Side-chain replacements in an antibody Fv designed against a CPCC domain protein

The target was a cysteine-rich CPCC domain-containing protein from Gammaproteobacteria, possibly a single domain of it: MKIEYCPLCGWGPLEKPYESMEELWFSYDICDCCGCEYGLDDNEPYYEKWVSEGCRWLYPEAKPTGWRLQDQLQHQIRPWPPNPLT

The starting Fv comprised these heavy and light variable domains: VH: EVQLLESGGGLVQPGGSLRLSCAASGFTFSDYAMSWVRQAPGKGLEWVSSIGKKYGNTYYADSVKGRFTISRDNSKNTLYLQMNSLRAEDTAVYYCARYPGNPGNEDGNQIVWGQGTTVTVSS VL: QAVLTQPASLSASPGASASLTCTLRSGINVGKHSTYWYQQKPGSPPQYLLRYFSDSNKQQGSGVPSRFSGSKDASANAGILLISGLQSEDEADYYCMIFHNRQEVFGGGTKLTVL

Backbone model:
Amino acid sequence: MKIEYCPLCGWGPLEKPYESMEELWFSYDICDCCGCEYGLDDNEPYYEKWVSEGCRWLYPEAKPTGWRLQDQLQHQIRPWPPNPLT
Amino acid sequence: EVQLLESGGGLVQPGGSLRLSCAASGFTFSDYAMSWVRQAPGKGLEWVSSIGKKYGNTYYADSVKGRFTISRDNSKNTLYLQMNSLRAEDTAVYYCARYPGNPGNEDGNQIVWGQGTTVTVSS
Amino acid sequence: QAVLTQPASLSASPGASASLTCTLRSGINVGKHSTYWYQQKPGSPPQYLLRYFSDSNKQQGSGVPSRFSGSKDASANAGILLISGLQSEDEADYYCMIFHNRQEVFGGGTKLTVL
Repeated sequence: MKIEYCPLCGWGPLEKPYESMEELWFSYDICDCCGCEYGLDDNEPYYEKWVSEGCRWLYPEAKPTGWRLQDQLQHQIRPWPPNPLT
Repeated sequence: EVQLLESGGGLVQPGGSLRLSCAASGFTFSDYAMSWVRQAPGKGLEWVSSIGKKYGNTYYADSVKGRFTISRDNSKNTLYLQMNSLRAEDTAVYYCARYPGNPGNEDGNQIVWGQGTTVTVSS
Repeated sequence: QAVLTQPASLSASPGASASLTCTLRSGINVGKHSTYWYQQKPGSPPQYLLRYFSDSNKQQGSGVPSRFSGSKDASANAGILLISGLQSEDEADYYCMIFHNRQEVFGGGTKLTVL
């Protein structure tokens, strides 16, 4: 299954999708939104930290016009608690 | 205690072959990507090859593509490097290394190096 | 152009600080990479020191003294290894590394002399 969005925060579509979760983990690429380093931080503790910090962007200049957190979260592969929309 | 122990180095003529092994212990080997990194005498570190944990995807430095093959046997906790068509410039100490992993704990995030095994290619 | 550039040598006095730089090639943004640092003493394998991405996303290697720390200089596009309170045992070769395009990419190394 192609990975077209950050599995942790749902940011995307990614410019260069991954062919699988293992390819994503092996890349050690860093998401422009949540700052997750794939292979290291794609885990529940990192997600909880990102939520506790307000789901902020690592690089706010990458945020698209008209962006909404609720739209982005619909693309998560890993819908861990807590739900940041509540 | 996490340990990596390389073996299989030696003296070989140009065009020859060697197979390096790296015995892993103290961690769940199948949860980690692995690599080989080499260091020629008096030179810096050069990445050689890496292998993924689950599906075994492999990547190679341009200088070794087509000549070297990385592999792993998770049932034996062992990483391998098959080196064919060896050249003088392949002379180096070869280190086995564990990639930082996920489950996101302090021990799993540590990068670990072996002690190295020496390959000498000389005519 | 090399992907990572480190100065070949650096000297500093005992008790001082040394700032070792790892400059990324134009087109590779230091803000998008963790920088991994290794120490190597003569006759020994490299030892992992630390990883730095940001102050909130970093890792000290096991047993590595807190006087070793990482940072970034965005204007220079460089990762930085800071060694404070220099001791004679810190005299070593230091390598930086990043993951880039599915590869481990090393700098050429810096020889630190403590005089």

Residues were numbered sequentially along each chain. All structures were predicted, and effects on binding were computed from their interfaces rather than measured.

The site combined aromatic and acidic side chains. Heavy Ala33, Ser50, Tyr59 and Tyr99 surrounded target Phe26, while heavy Tyr99, heavy Pro100 and light Phe99 lay against target Tyr28. CDR-H2 met target Glu22, and CDR-H3 reached target Leu40, Asp42 and Asn43. Light Ser34, Tyr36 and Arg51 converged on target Glu37, with the light-chain loops also touching target Ile30, Asp32, Leu58 and Tyr59. The starting Fv served as the initial running best.

With serine in place of heavy Lys53, predicted affinity was similar to that of the running best. This CDR-H2 position kept its backbone hydrogen bond to target Glu22 but no longer touched Trp25. Heavy Asn102 lost its hydrogen bonds to target Asp42 and Asn43, while heavy Pro103 settled against the latter. The long side chain appeared dispensable, but serine offered no advantage and was not kept.

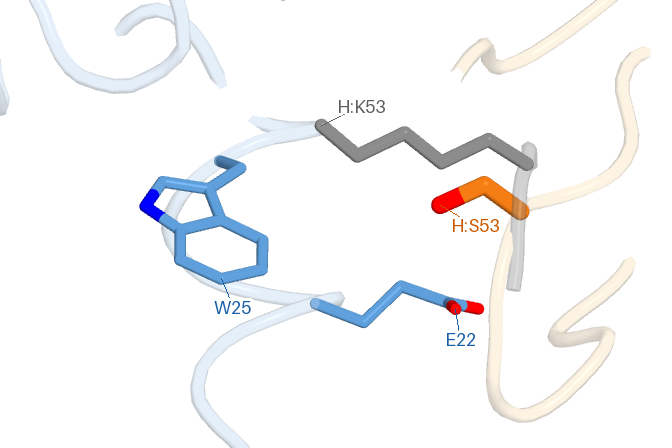
Serine in place of heavy Lys53 near target Glu22 and Trp25, with the old side chain gray, the new one orange and target residues blue. Here and below, any dashes link polar atoms that lie close in one sampled model; the text goes by what most predictions agree on, which may be fewer bonds.

Methionine in place of heavy Ser50 was computed to be affinity-reducing. The serine, in CDR-H2, had rested against target Phe26, whereas the candidate could not be placed reliably on the target. A long side chain may have crowded the ring, and serine was retained.

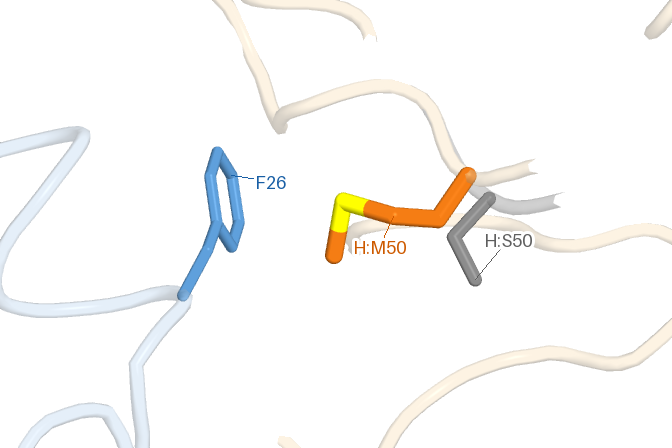
Methionine in place of heavy Ser50, beside target Phe26.

Incorporating phenylalanine in place of light Lys32 was predicted to reduce affinity. This CDR-L1 lysine had formed a salt bridge with target Asp32 and met target Tyr59 through packing and a backbone hydrogen bond. The candidate's binding geometry was uncertain, but a neutral ring could not have reproduced the charge pair. Lysine stayed.

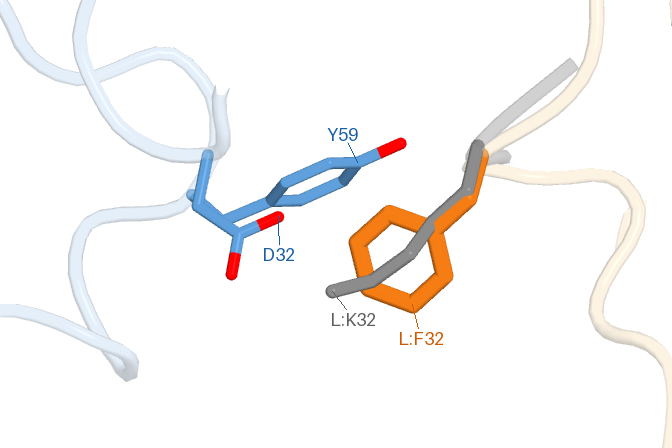
Phenylalanine in place of light Lys32, overlaid on the earlier design's pose, with target Asp32 and Tyr59.

In the modelled complex, serine in place of heavy Gly52 was an affinity-neutral change. Glycine in CDR-H2 had only grazed target Glu22 and Phe26; serine packed against both and hydrogen-bonded to the glutamate. The added contacts brought no evident benefit, and the replacement was set aside.

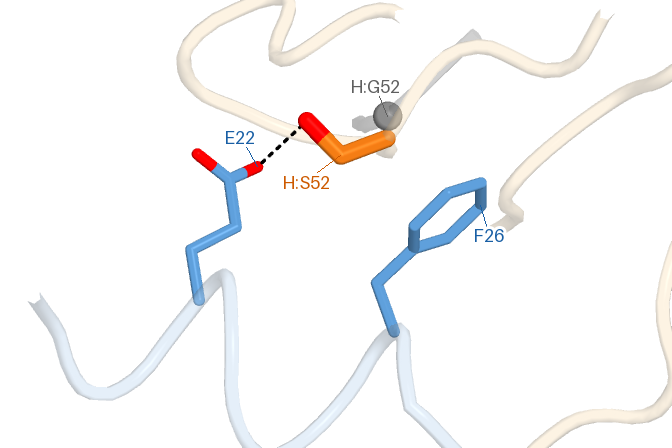
Serine in place of heavy Gly52, with target Glu22 and Phe26.

The candidate with leucine in place of light Phe99 had lower predicted affinity than the running best. The CDR-L3 phenylalanine had leaned on target Tyr28, and no dependable arrangement emerged with leucine. Hydrophobicity without a broad, flat ring was perhaps insufficient, and phenylalanine remained.

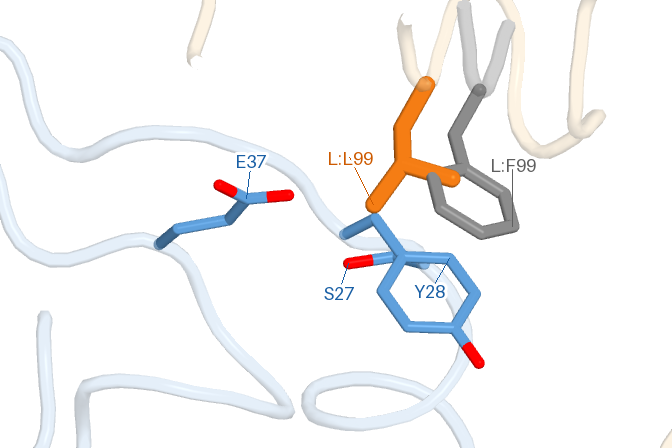
Leucine in place of light Phe99, near target Ser27, Tyr28 and Glu37.

The prediction for aspartate in place of light Lys32 classed it as affinity-reducing. The model was too uncertain to assign new contacts, but the replacement put a negative charge where lysine had paired with target Asp32. Loss of that salt bridge would account for both this result and the one with phenylalanine, with repulsion possibly contributing here. Lysine was again retained.

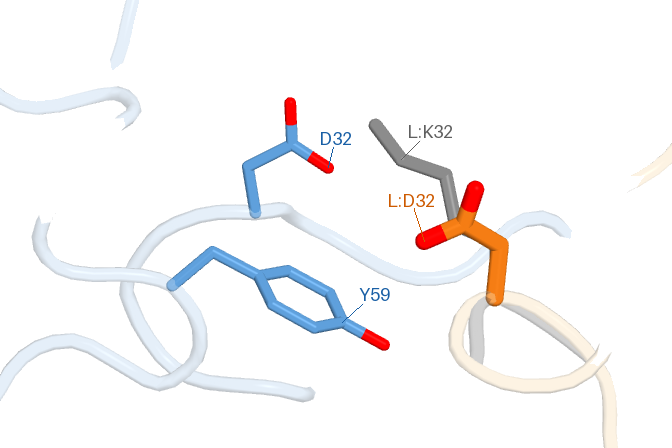
Aspartate in place of light Lys32, overlaid on the earlier design's pose, with target Asp32 and Tyr59.

Introducing tyrosine in place of light Phe53 reduced modelled affinity. In CDR-L2, phenylalanine had contacted target Ile30 and Leu58, and the tyrosine candidate yielded no trustworthy complex. Its hydroxyl may have been hard to accommodate against these nonpolar side chains. It was not adopted.

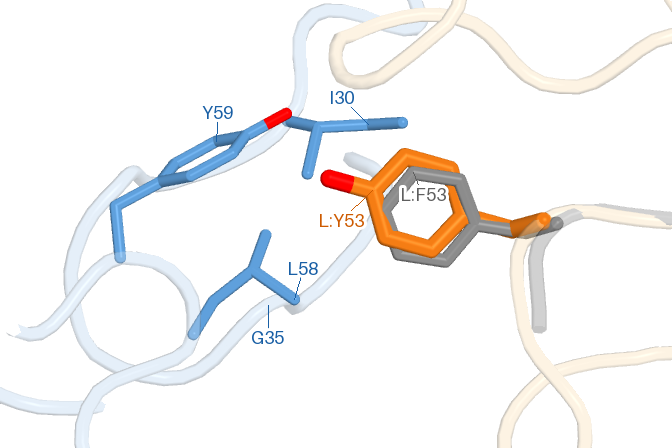
Tyrosine in place of light Phe53, among target Ile30, Gly35, Leu58 and Tyr59.

For the Fv bound to the target, asparagine in place of heavy Lys54 was predicted to be an affinity-enhancing change. The backbone hydrogen bond to target Glu22 persisted, and asparagine also packed against that residue. Heavy Asn57 gained a hydrogen bond to target Glu22 and contact with Phe26, although heavy Tyr55 let go of the glutamate and heavy Asn102 lost its bond to target Asn43. Lysine had made no salt bridge, so the shorter amide may have let CDR-H2 seat better at little cost. This candidate became the running best.

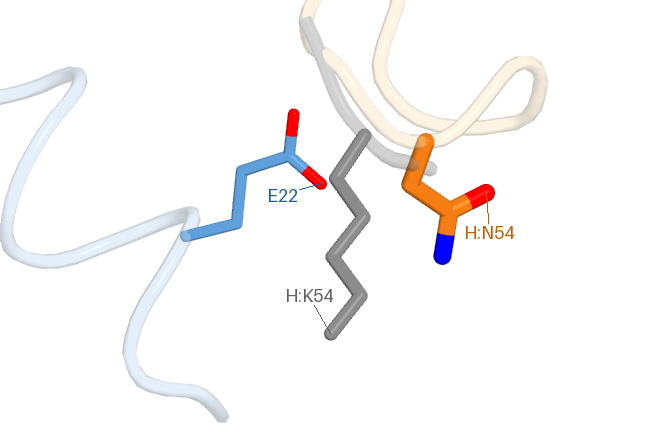
Asparagine in place of heavy Lys54, beside target Glu22.

With arginine in place of light Gly31, computed affinity was higher than that of the running best. Glycine in CDR-L1 had offered only a backbone hydrogen bond to target Tyr59. Arginine preserved it, lay against the tyrosine and formed a salt bridge with target Glu61. Its reach and positive charge probably explained the gain, and it was carried forward with heavy Asn54.

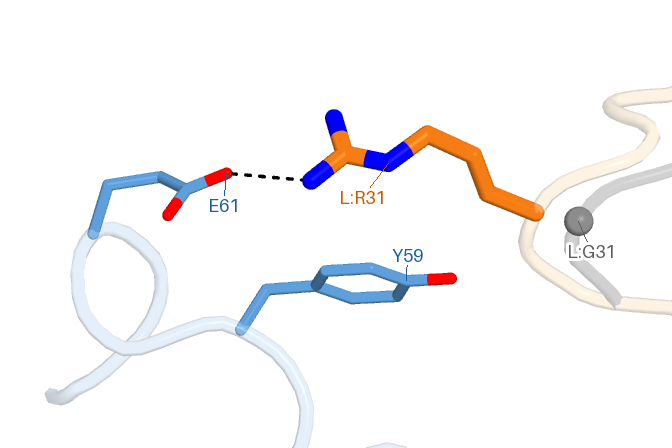
Arginine in place of light Gly31, with target Tyr59 and Glu61.

Tyrosine in place of light Phe99 was rated affinity-neutral in the prediction. It packed against target Tyr28 as phenylalanine had. Taken with the leucine result, this suggested that the aromatic ring mattered and the hydroxyl was merely tolerated. Phenylalanine was kept.

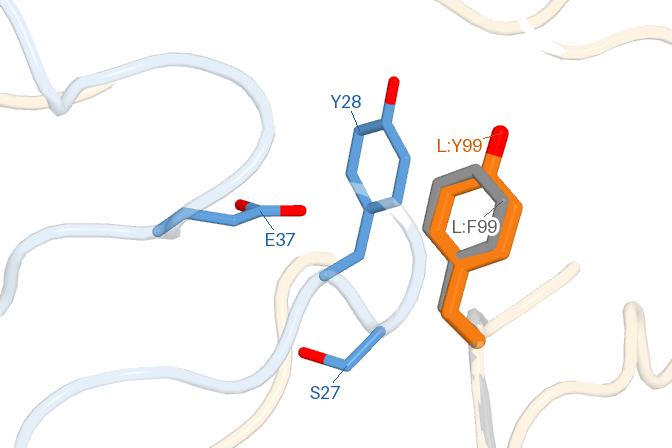
Tyrosine in place of light Phe99, near target Ser27, Tyr28 and Glu37.

Incorporating methionine in place of heavy Asn102 was not predicted to alter affinity appreciably. This CDR-H3 position exchanged a hydrogen bond to the backbone of target Asp42 for packing against Gly39. The polar loss and nonpolar gain may have cancelled, and the running best stood.

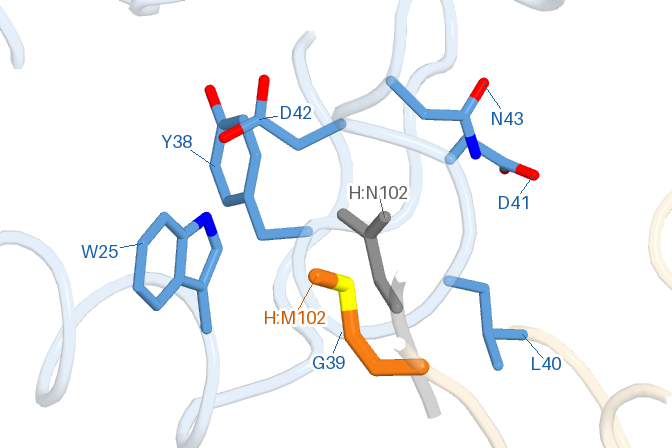
Methionine in place of heavy Asn102, with target Trp25 and the segment from Tyr38 to Asn43.

In the modelled complex, leucine in place of heavy Ser50 was a strongly affinity-reducing change. Leucine still touched target Phe26, but heavy Asn57 and Tyr99 both lost contact with that ring. Light Arg102 also lost its salt bridge to target Asp29 while gaining packing against Glu23. As with methionine, extra bulk seemed to disturb the pocket around target Phe26, and serine stayed.

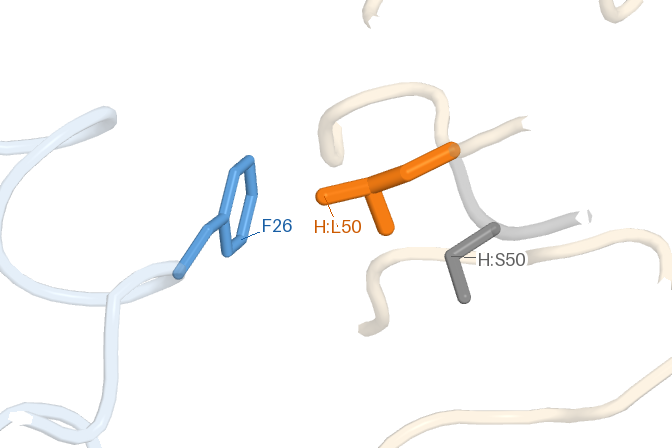
Leucine in place of heavy Ser50, beside target Phe26.

The candidate with valine in place of light Phe53 had higher predicted affinity than the running best. Valine held on to target Ile30 and gave up Leu58. Nearby, light Tyr36 gained packing against target Glu37, light Arg51 a salt bridge with target Asp41, and light Asn57 a hydrogen bond to the backbone of target Gly35. Backbone hydrogen bonds from heavy Lys53 to target Glu22 and from light Arg31 to target Tyr59 were lost. The smaller side chain may have let its neighbours approach more closely, and valine joined the running best.

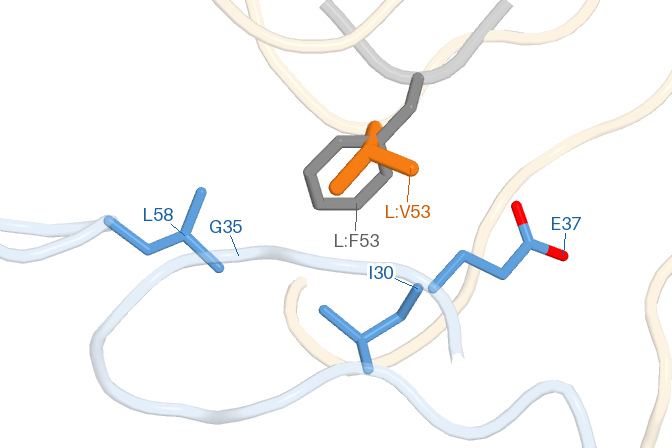
Valine in place of light Phe53, among target Ile30, Gly35, Glu37 and Leu58.

Tryptophan in place of heavy Asn57 was computed to be affinity-neutral. The CDR-H2 asparagine had hydrogen-bonded to target Glu22 and touched Phe26; tryptophan lacked that bond but spread across Glu22, Glu23 and Phe26. Wider packing apparently did no more than compensate, so asparagine remained.

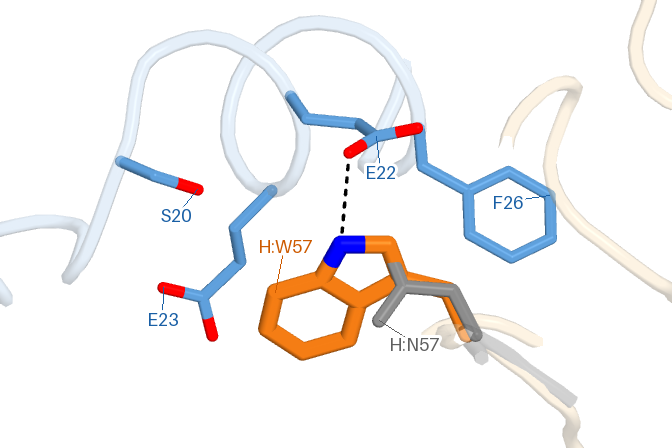
Tryptophan in place of heavy Asn57, near target Ser20, Glu22, Glu23 and Phe26.

Introducing asparagine in place of light Ser54 left expected affinity essentially unchanged. A glancing contact between this CDR-L2 position and target Leu58 became fuller packing, and light Ser56 gained a hydrogen bond to target Arg56. The contacts did not explain the lack of improvement, and the replacement was not carried forward.

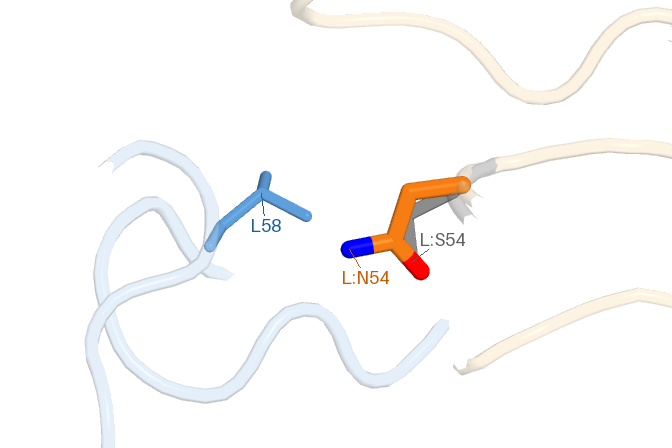
Asparagine in place of light Ser54, beside target Leu58.

For the bound Fv, leucine in place of light Val53 was predicted to be an affinity-neutral change. Leucine reached target Gly35 and Leu58 as well as Ile30, and light Arg31 recovered its backbone hydrogen bond to target Tyr59. However, light Tyr36 no longer packed against target Glu37, and light Arg51 lost its salt bridge to target Asp41. Direct packing seemed to trade against neighbouring contacts, and valine was retained.

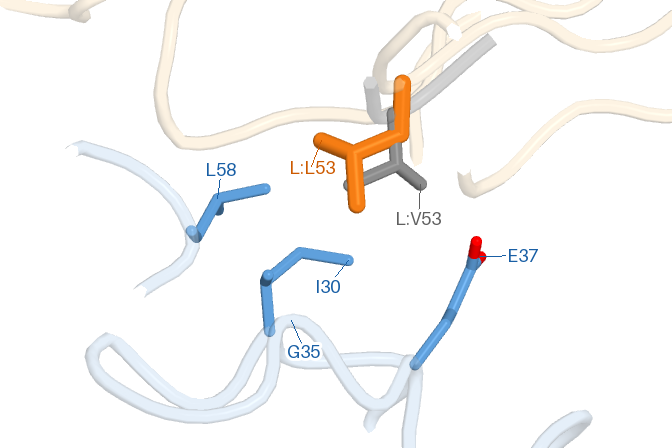
Leucine in place of light Val53, among target Ile30, Gly35, Glu37 and Leu58.

With leucine in place of heavy Asn57, modelled affinity was similar to that of the running best. Contact with target Phe26 persisted, packing replaced the hydrogen bond to Glu22, and heavy Lys53 regained its backbone bond to that glutamate. Like tryptophan, leucine suggested a permissive position, and it was not adopted.

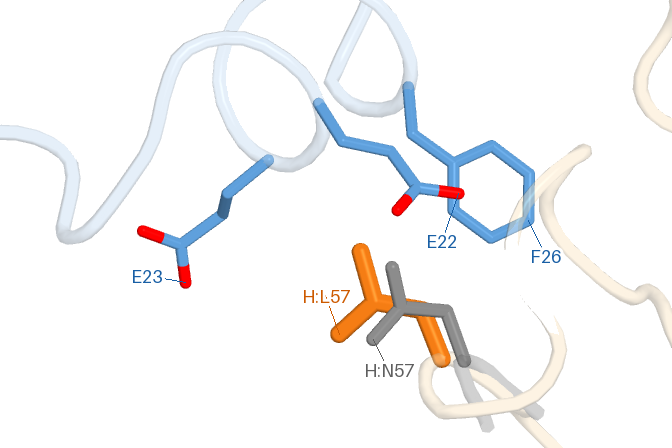
Leucine in place of heavy Asn57, near target Glu22, Glu23 and Phe26.

The prediction for histidine in place of light Arg102 classed it as affinity-neutral. This CDR-L3 position surrendered a salt bridge with target Glu23 and rested against Ser27 instead. Heavy Lys53 gained a backbone hydrogen bond to target Glu22 and light Ser56 a hydrogen bond to target Arg56, while the bond from heavy Asn102 to target Asn43, which had re-formed in the running best, was lost. The salt bridge thus appeared replaceable, though arginine was kept.

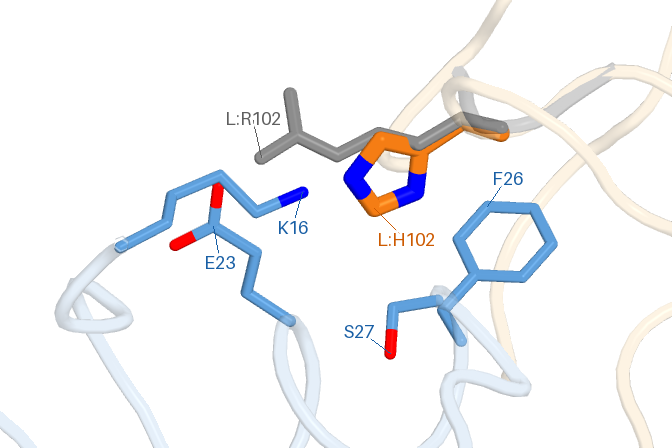
Histidine in place of light Arg102, with target Lys16, Glu23, Phe26 and Ser27.

The best design overall combined heavy Asn54, light Arg31 and light Val53, had a confidently modelled interface, and was predicted to bind far better than the starting Fv: VH: EVQLLESGGGLVQPGGSLRLSCAASGFTFSDYAMSWVRQAPGKGLEWVSSIGKNYGNTYYADSVKGRFTISRDNSKNTLYLQMNSLRAEDTAVYYCARYPGNPGNEDGNQIVWGQGTTVTVSS VL: QAVLTQPASLSASPGASASLTCTLRSGINVRKHSTYWYQQKPGSPPQYLLRYVSDSNKQQGSGVPSRFSGSKDASANAGILLISGLQSEDEADYYCMIFHNRQEVFGGGTKLTVL

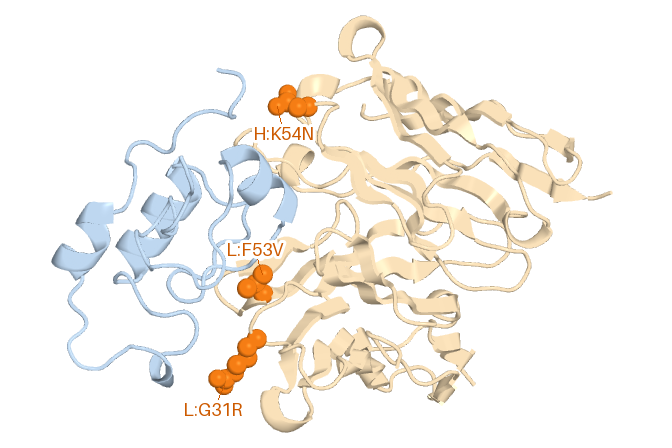
The whole final complex, with the target pale blue, the Fv pale orange and side chains that differ from the start as orange spheres.

Taken together, the predictions favored a binder that enclosed the target's aromatic rings without crowding them. Target Phe26 was held by heavy Ala33, Ser50, Asn57, Tyr59 and Tyr99, with small serine preferred at heavy position 50. Target Tyr28 was held by heavy Tyr99 and Pro100 and by light position 99, where either phenylalanine or tyrosine served.

Around the acidic residues, the models favored well-placed positive charges: light Lys32 at target Asp32, light Arg31 at target Glu61, and the unvaried light Arg51 at target Glu37 and Asp41. Proximity to an acid was not enough, since asparagine outperformed lysine at heavy position 54 beside target Glu22. Against target Ile30, light position 53 was best served by aliphatic valine or leucine. Heavy positions 52, 53, 57 and 102 and light positions 54 and 102 accepted the replacements tried without predicted gain. The choices to avoid, by these predictions, were bulk at heavy position 50, loss of the positive charge at light position 32, loss of the ring at light position 99, and an aromatic side chain, particularly tyrosine, at light position 53.